# Fitting a minibinder to a BON domain-containing protein

How do you grip a surface where greasy side chains sit among lysines, amides and exposed backbone? Covering the greasy parts pays, but any polar group buried along with them needs a partner to replace its water. That was the problem posed by this BON domain-containing protein from Sphingobacteriaceae.

Target: MKTNNSFMIAAVAVCLFFSGCKPKDADIQAAVQAKETSGITVAVTKGEVTLTGEVADDAAKAKAEEIAKAEKGVKSVLNNIMVKTVAPVVIAEDPVLQKNVADAVKDFPTVKADVKEGVVTLTGEIQKTSLIKLMQRLSVLKPKKIDNKLTVK

Starting binder: SKLEELIERIKKEGELTNDDMAELIEAYLEEGVSKEEILEVFEKFSGKVPEEYRPPYDDWLEALDQISQ

Here is the predicted structure of the unmutated complex.
């Protein structure tokens, strides 16, 4: 490589300095889409990236936005991604919730409770006034949802 | 009536708590308060609750529907 160098380096640096070769919206979209997880749709218009779709939690939503912001040519990011779960981050505490739910239903022997992914599923039979008390006890535990399949007598 | 006292308390609080919702449904069962009156209270105050708090309201509404059937 005889042609060293200050001029060639300057040309490359200028390109990088301007950020430099402005990618087309289609190139930006493809680059961002390739780095995003499946289920996220990327649209780019005039350097503005719009993210839509669904993710599992807030961390995934924030990461998708960070990925888009880091891509070359991106002027701004509109994060319209929906989080499937708006509930507390710690849904994986099913064993703790299960124990607390089991304790809550001890006074209701005709009720069976099962906990999965923060959802408390109730089956069996219950008196009307007892249902109110059970709901109060369960709501304090802040489950993601109470799936009430009880037969109320 | 006890329902009117409860409604006045809820108005002073400015929100519906889980305890308030339980007391409203108890008023249905014990004092003959109509389901529609209780639903009006739920509806009136639900607009002050951020969307992330909607699941507790939906669970209580389902409970009321089951009790009233």
């Amino acid at each position: 490589m005889k042609t060293n160098n200050s001029f060639m380096i300057a040309a490359v640096a200028v390109c990088l300095f301007f950020s430099g070769c402005k990618p087309k919206d289609a190139d930006i979209q493809a680059a961002v889409q390739a780095k995003e997880t499946s289920g996220i749709t990327v649209a780019v218009t005039k350097g503005e990236v719009t993210l839509t779709g669904e993710v599992a939690d807030d961390a995934a939503k924030a990461k998708a936005e960070e990925i888009a912001k880091a891509e070359k040519g991106v002027k701004s990011v509109l994060n319209n991604i929906m989080v499937k779960t708006v509930a507390p981050v710690v849904i994986a505490e099913d064993p703790v919730l299960q124990k607390n739910v089991a304790d809550a239903v001890k006074d209701f022997p005709t009720v069976k409770a099962d906990v999965k992914e923060g959802v408390v599923t109730l089956t069996g039979e219950i008196q009307k006034t007892s249902l109110i008390k059970l709901m109060q006890r369960l709501s304090v535990l802040k489950p993601k949802k109470i799936d009430n399949k009880l037969t109320v007598k | 009536s006890k329902l009117e006292e409860l409604i006045e308390r809820i108005k002073k609080e400015g929100e519906l708590t889980n305890d308030d919702m339980a007391e409203l449904i108890e008023a249905y069962l014990e004092e003959g308060v109509s389901k529609e009156e209780i639903l009006e209270v739920f509806e009136k105050f639900s607009g002050k609750v951020p969307e992330e708090y909607r699941p507790p309201y939906d669970d209580w509404l389902e409970a009321l529907d089951q009790i009233s059937q």

All structures and outcomes here are computed predictions, and none comes from an assay. Each mutant was made from, and compared with, the best design so far, which I call the template. Residues numbered above 69 are the target's, and lower numbers are the binder's unless I say otherwise.

## 1. E26Q+I67S

Glu26, in helix 2, lay against Ile132. Ile67, in helix 4, touched Lys128, Leu131 and Ile132, and its backbone hydrogen-bonded to Lys128. The way I see it, this pair was a large loss for predicted binding. No reliable pose emerged. I suspect serine was too small and polar for that greasy patch, though the swaps weren't tested separately.

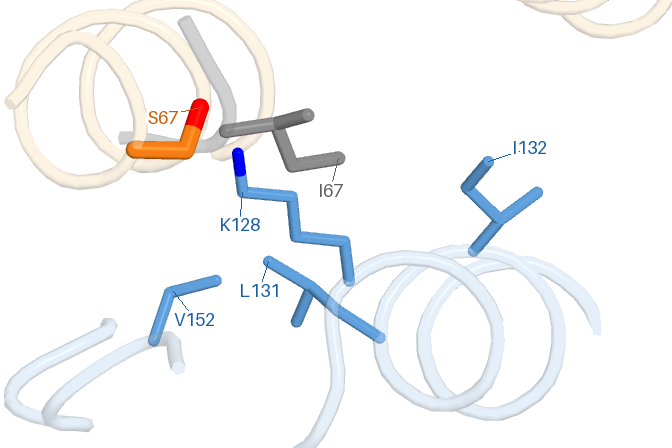
I67S overlaid on the template pose near Lys128, Leu131 and Ile132, with the old side chain gray, the new one orange and target residues blue. These views use one predicted model apiece and draw its polar contacts as dashes; the text counts only contacts that most of the models share.

## 2. A63G

Ala63, in helix 4, rested on Met135. The modelled interface came out far worse than the template's, and the binder could not be placed with confidence. Glycine removes the methyl group and makes a helix floppier, and either could have mattered.

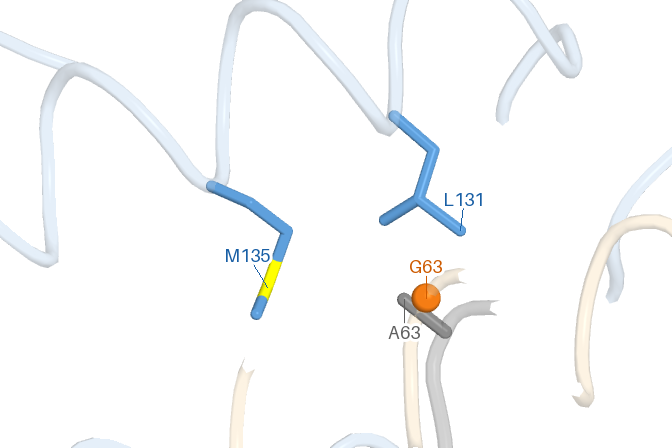
A63G overlaid on the template pose beside Leu131 and Met135.

## 3. A63V

Here the same alanine on Met135 became valine. I'd call A63V neutral for predicted binding, so the template stood. Val63 reached Leu131 as well as Met135, but Gln66 lost its packing on Asn148 and its bond to that residue's backbone. The gain and losses may have cancelled.

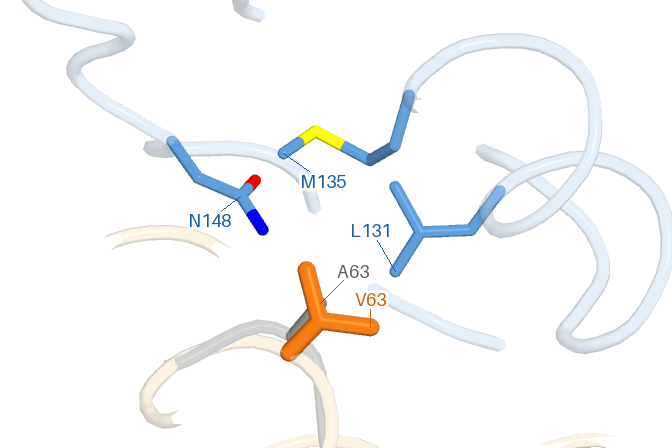
A63V with Leu131, Met135 and Asn148.

## 4. K2R

Lys2, in helix 1, had no lasting contact with the target. The K2R mutant would presumably bind on par with the template, and it wasn't kept. Arginine preserved the charge and found no partner either.

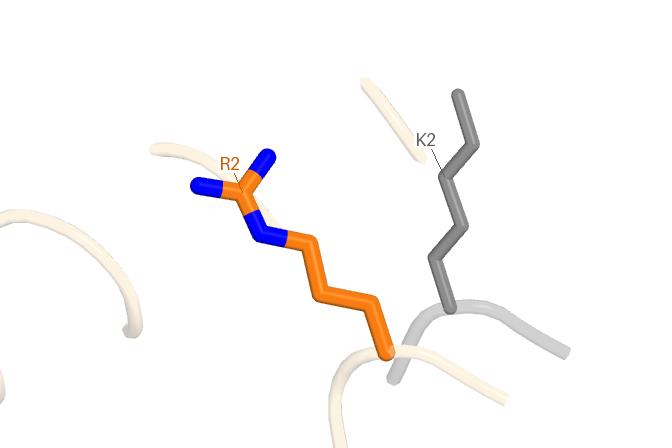
K2R, with no target residue near enough to draw.

## 5. P56Y+E62Q

Both positions are in helix 4, where Pro56 had no steady contact and Glu62 only grazed Ile146 and Asn148. This mutant outperformed the template in the prediction and replaced it.

Tyr56 lay against Ser139, Lys142, Pro143 and Ile146 and hydrogen-bonded to the Pro143 backbone. Gln62 packed on Asn148 and bonded to its backbone. Both make chemical sense: tyrosine offers a broad ring with a polar tip, and glutamine can donate a hydrogen bond where glutamate cannot.

The pose also shifted. The backbones of Lys44 and Gly47 bonded to the target's Asn80 and Lys61 respectively, while Asp59 left Ile146 and Ala63 left Met135. I can't divide the credit between the swaps.

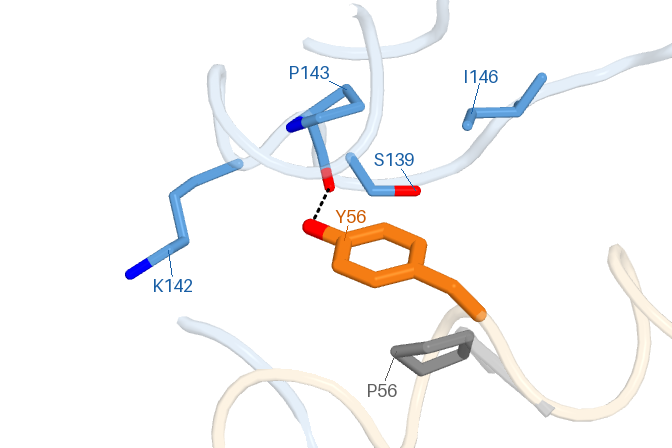
P56Y with Ser139, Lys142, Pro143 and Ile146, the old binder overlaid on the new pose.

## 6. A63V

In the new template, Ala63 sat on Leu131. With valine there, the predicted interaction was strengthened, and the mutant became the template. Val63 spanned Leu131 and Met135, and another shift brought Asp59 onto Met135. The backbone bonds from Lys44 and Gly47 disappeared, as did Ile67's contact with Leu131.

The same swap had been neutral earlier. This time Gln62 was also holding Asn148, which may have let the extra hydrophobic bulk pay off.

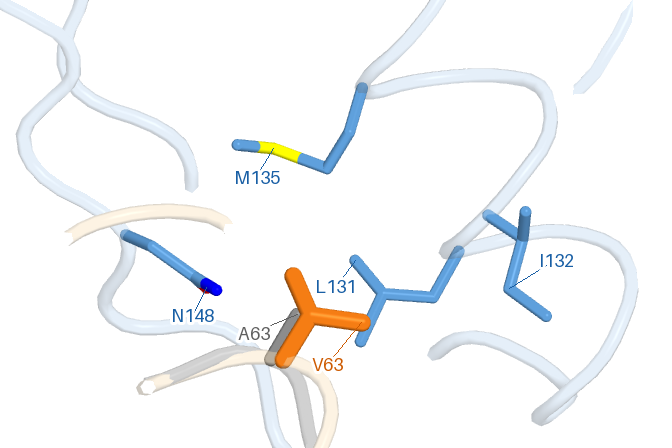
A63V among Leu131, Ile132, Met135 and Asn148.

## 7. D19G

Asp19, in helix 2, hydrogen-bonded to Gln136. The way I see it, D19G was a non-event for predicted binding, and Asp19 stayed. Glycine only brushed Gln136, so that bond was probably worth little, as is common where water competes.

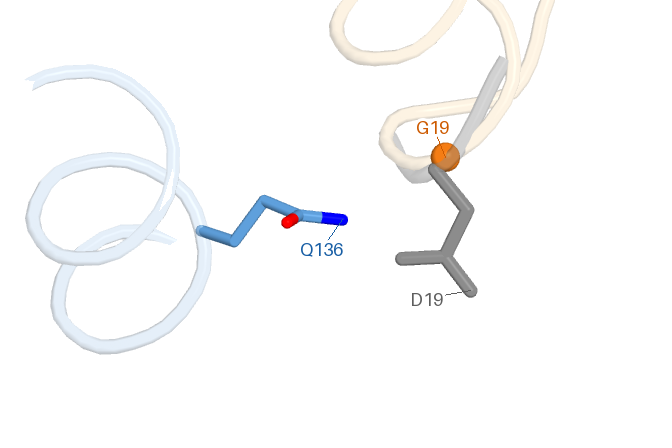
D19G beside Gln136.

## 8. Y56H

Tyr56 covered Ser139, Lys142, Pro143 and Ile146 and bonded to the Pro143 backbone. With histidine, the computed interface was worse than the template's. His56 kept three of those neighbours but lost Lys142 and the hydrogen bond. The shorter side chain apparently lacked the reach, which argues that tyrosine itself mattered.

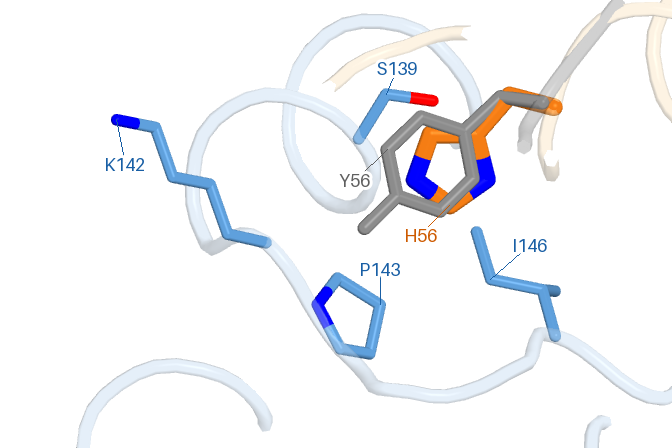
Y56H with Ser139, Lys142, Pro143 and Ile146.

## 9. E52A+Q62P

Glu52, in helix 4, packed and formed a salt bridge with Lys142, while Gln62 held Asn148. I'd call this pair a heavy loser for predicted binding. Neither new residue kept a steady contact. Tyr56 lost Ile146, and Asp59 moved from Met135 back to Ile146. Besides removing two polar links, the mutant put proline inside a helix, which could have distorted the main binding surface.

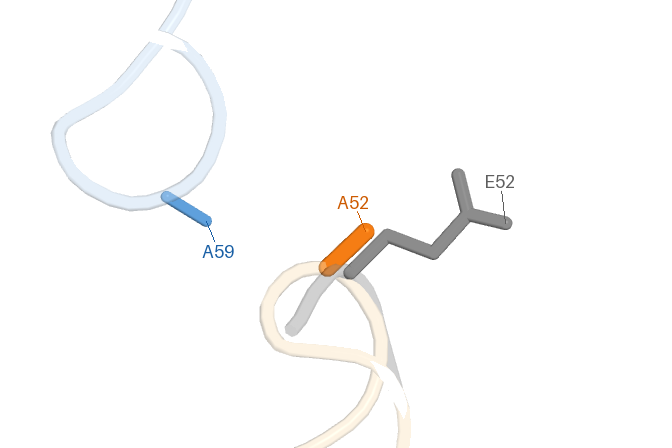
E52A near the target's Ala59, the old binder overlaid on the new pose.

## 10. Y53E+Q62L+Q66N+I67A

Along helix 4, Tyr53 skimmed Ser139 and Val140, and Gln62 bonded to the Asn148 backbone. Gln66 bonded to Asn148 and the Leu150 backbone and touched Val152, while Ile67 met Lys128 and Ile132. This mutant would presumably bind far more weakly than the template. It gave no trustworthy pose. Leucine's side chain cannot hydrogen-bond, asparagine is shorter than glutamine, and alanine covers less than isoleucine, so there were several suspects.

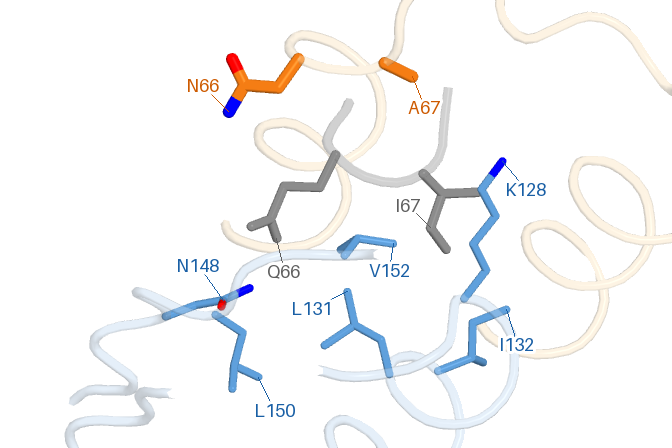
Q66N and I67A overlaid on the template pose near Lys128, Ile132, Asn148, Leu150 and Val152.

## 11. L29K+Y53H+D59Y+Q66N

Leu29, in helix 2, leaned on Lys128 and Thr129, and Tyr53 skimmed Ser139 and Val140. Asp59 touched Met135, and Gln66 engaged Asn148, Leu150 and Val152. The set fell far short of the template in the prediction, with no dependable pose. Lys29 may have repelled Lys128, Tyr59 may have been too bulky, or Asn66 too short.

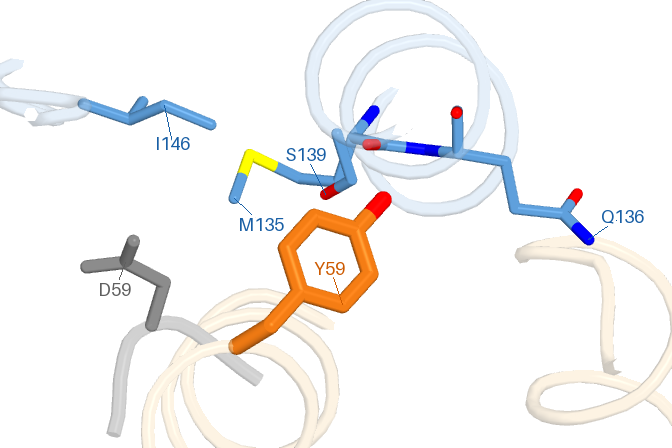
D59Y overlaid on the template pose near Met135, Gln136, Ser139 and Ile146.

## 12. A22E+I25A

In helix 2, Ala22 touched Gln136 and Ile25 touched Ile132. In this mutant the predicted interaction was preserved, and the template stood. Both new residues kept those partners, while Asn18 gained a bond to Gln136 and Leu29 reached Ile132. Those neighbours may have made up for the smaller side chain at 25.

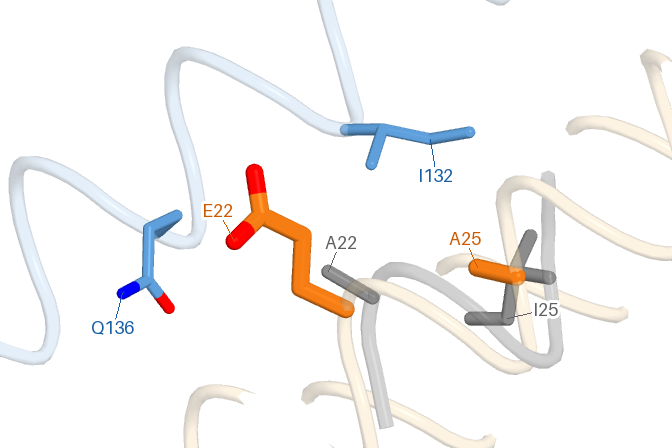
A22E and I25A with Ile132 and Gln136.

## 13. N18Q

Asn18, in helix 2, made only glancing contact with Gln136 and Ser139. The way I see it, N18Q left predicted binding where it was, and it wasn't adopted. The longer amide packed against Ser139 and hydrogen-bonded to it, but the price of immobilizing a flexible side chain may have offset that.

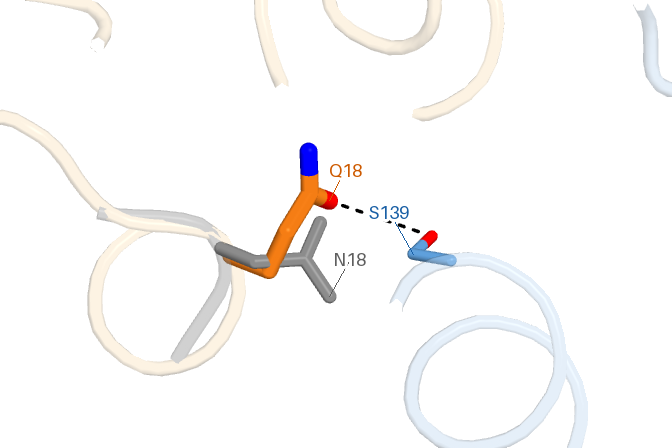
N18Q beside Ser139, the old binder overlaid on the new pose.

## 14. E51R+W60Y

In helix 4, Glu51 had no steady partner, while Trp60 lay across Ile132, Met135 and Gln136. The modelled interface was better than the template's, so both swaps were carried forward.

Arg51 had no steady partner either, and Tyr60 kept only Met135. Elsewhere, Asn18 bonded to the Gln136 backbone and Leu29 reached Ile132. Perhaps the smaller ring let helix 2 settle closer, but the contacts don't clearly explain the gain, and the charge reversal could have contributed.

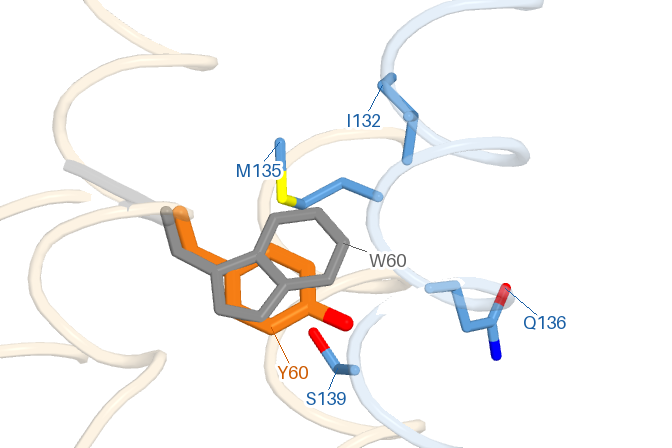
W60Y with Ile132, Met135, Gln136 and Ser139.

## 15. Y60L+Q66T

Tyr60 rested on Met135. Gln66 touched Leu131 and Val152 and bonded to Asn148 and the Leu150 backbone. I'd call this pair a big loser for predicted binding, and no convincing pose was found. Threonine probably couldn't span glutamine's partners, and leucine gave up a flat ring against methionine. Either might have been responsible.

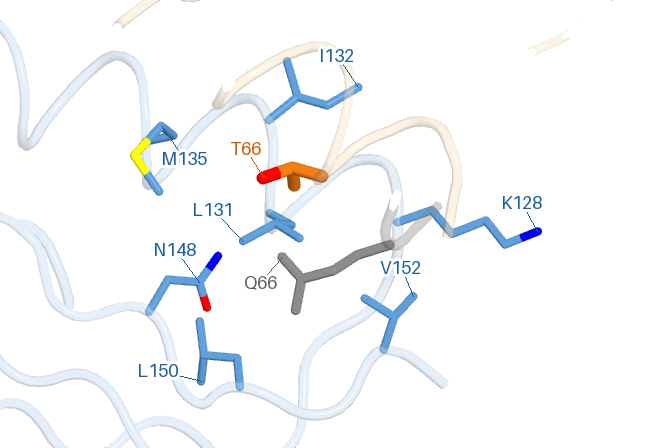
Q66T overlaid on the template pose near Leu131, Asn148, Leu150 and Val152.

## 16. D19A+E26V+L29M+Y53L

Asp19 bonded to Gln136, Glu26 touched Ile132, Leu29 covered Lys128, Thr129 and Ile132, and Tyr53 now lay on Lys142. This mutant would presumably bind much more weakly than the template. Its placement was too uncertain to read contacts from. Since glycine had been tolerated at 19, I'd look first at the other swaps.

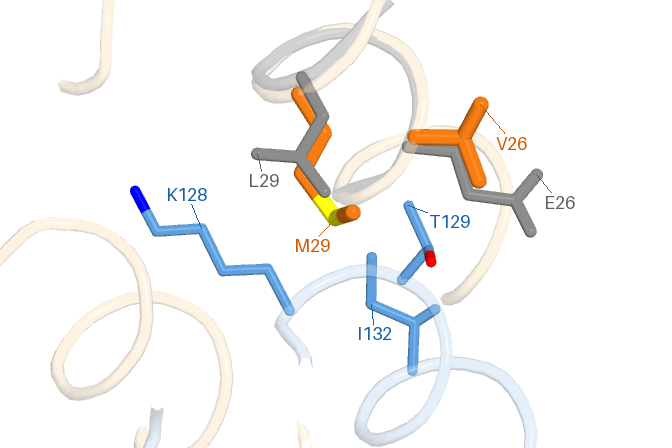
L29M and E26V overlaid on the template pose near Lys128, Thr129 and Ile132.

## 17. I25L+L39R+K44R+D59N

Ile25 touched Ile132 and Asp59 touched Met135, while Leu39 and Lys44, in helix 3, had no lasting contacts. The set beat the template in the prediction and took its place.

Leu25 stayed on Ile132, Arg39 found no partner, and Arg44 just brushed Asn80. Asn59 kept Met135 and added a bond to the Ile146 backbone. Aspartate had managed only one of those at a time, and a neutral amide should be cheaper to bury beside methionine. That is a plausible explanation, but no mutant isolated it.

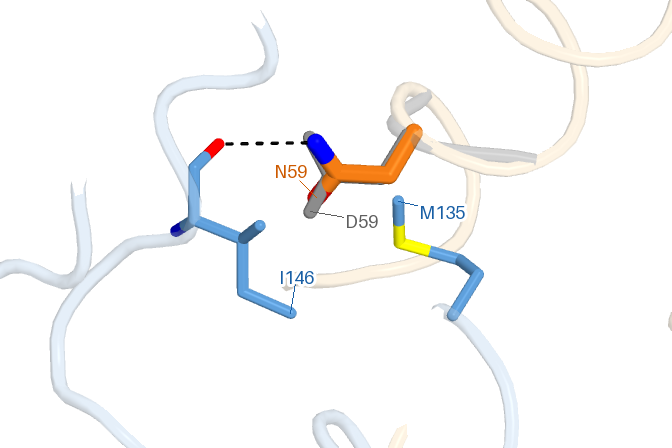
D59N with Met135 and Ile146, the old binder overlaid on the new pose.

## 18. A27V+F45Y

Neither Ala27 in helix 2 nor Phe45 in helix 3 made steady contact with the target. In this mutant the predicted interaction was unchanged, and the template stood. The new side chains didn't engage the target either, which probably explains it.

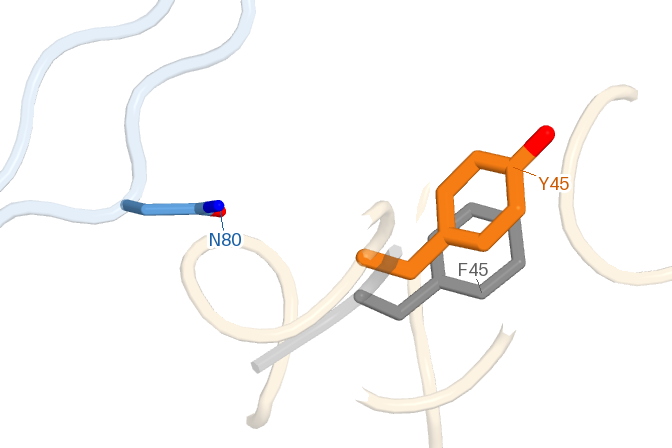
F45Y near Asn80.

## What the target wants

The best design was mutant 17, carrying I25L+L39R+K44R+E51R+P56Y+D59N+W60Y+E62Q+A63V. It had a confidently modelled interface and was predicted to bind far better than the start.

Final binder: SKLEELIERIKKEGELTNDDMAELLEAYLEEGVSKEEIREVFERFSGKVPREYRPYYDNYLQVLDQISQ

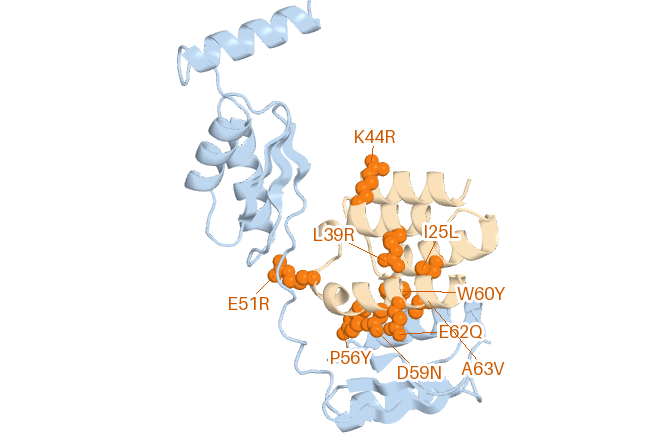
The whole final complex, with the target pale blue, the binder pale orange and side chains that differ from the start as orange spheres.

The predictions favored helix 4 as the main contact surface, with nonpolar cover for Leu131, Ile132 and Met135. That meant Val63 and an aromatic ring at 60, supported by Leu25, Glu26 and Leu29 from helix 2 around Ile132, and by Ile67 against Lys128.

Beside that patch, they favored neutral side chains that could pack and also bond to exposed backbone: Tyr56 to Pro143, Asn59 to Ile146, Gln62 to Asn148 and Gln66 to Leu150. Tyr56 and Val63 had the best support from single swaps. In the final model, Glu52 and Tyr53 also lay on Lys142, and Arg51 formed a salt bridge with the target's Asp58. Positions 18, 19 and 22, facing Gln136, looked forgiving.

The predictions argued against glycine at 63 and histidine at 56. I'd also avoid proline at 62, shortening Gln66 or Ile67, and disturbing Glu26 or Leu29, although those warnings rest only on combined swaps.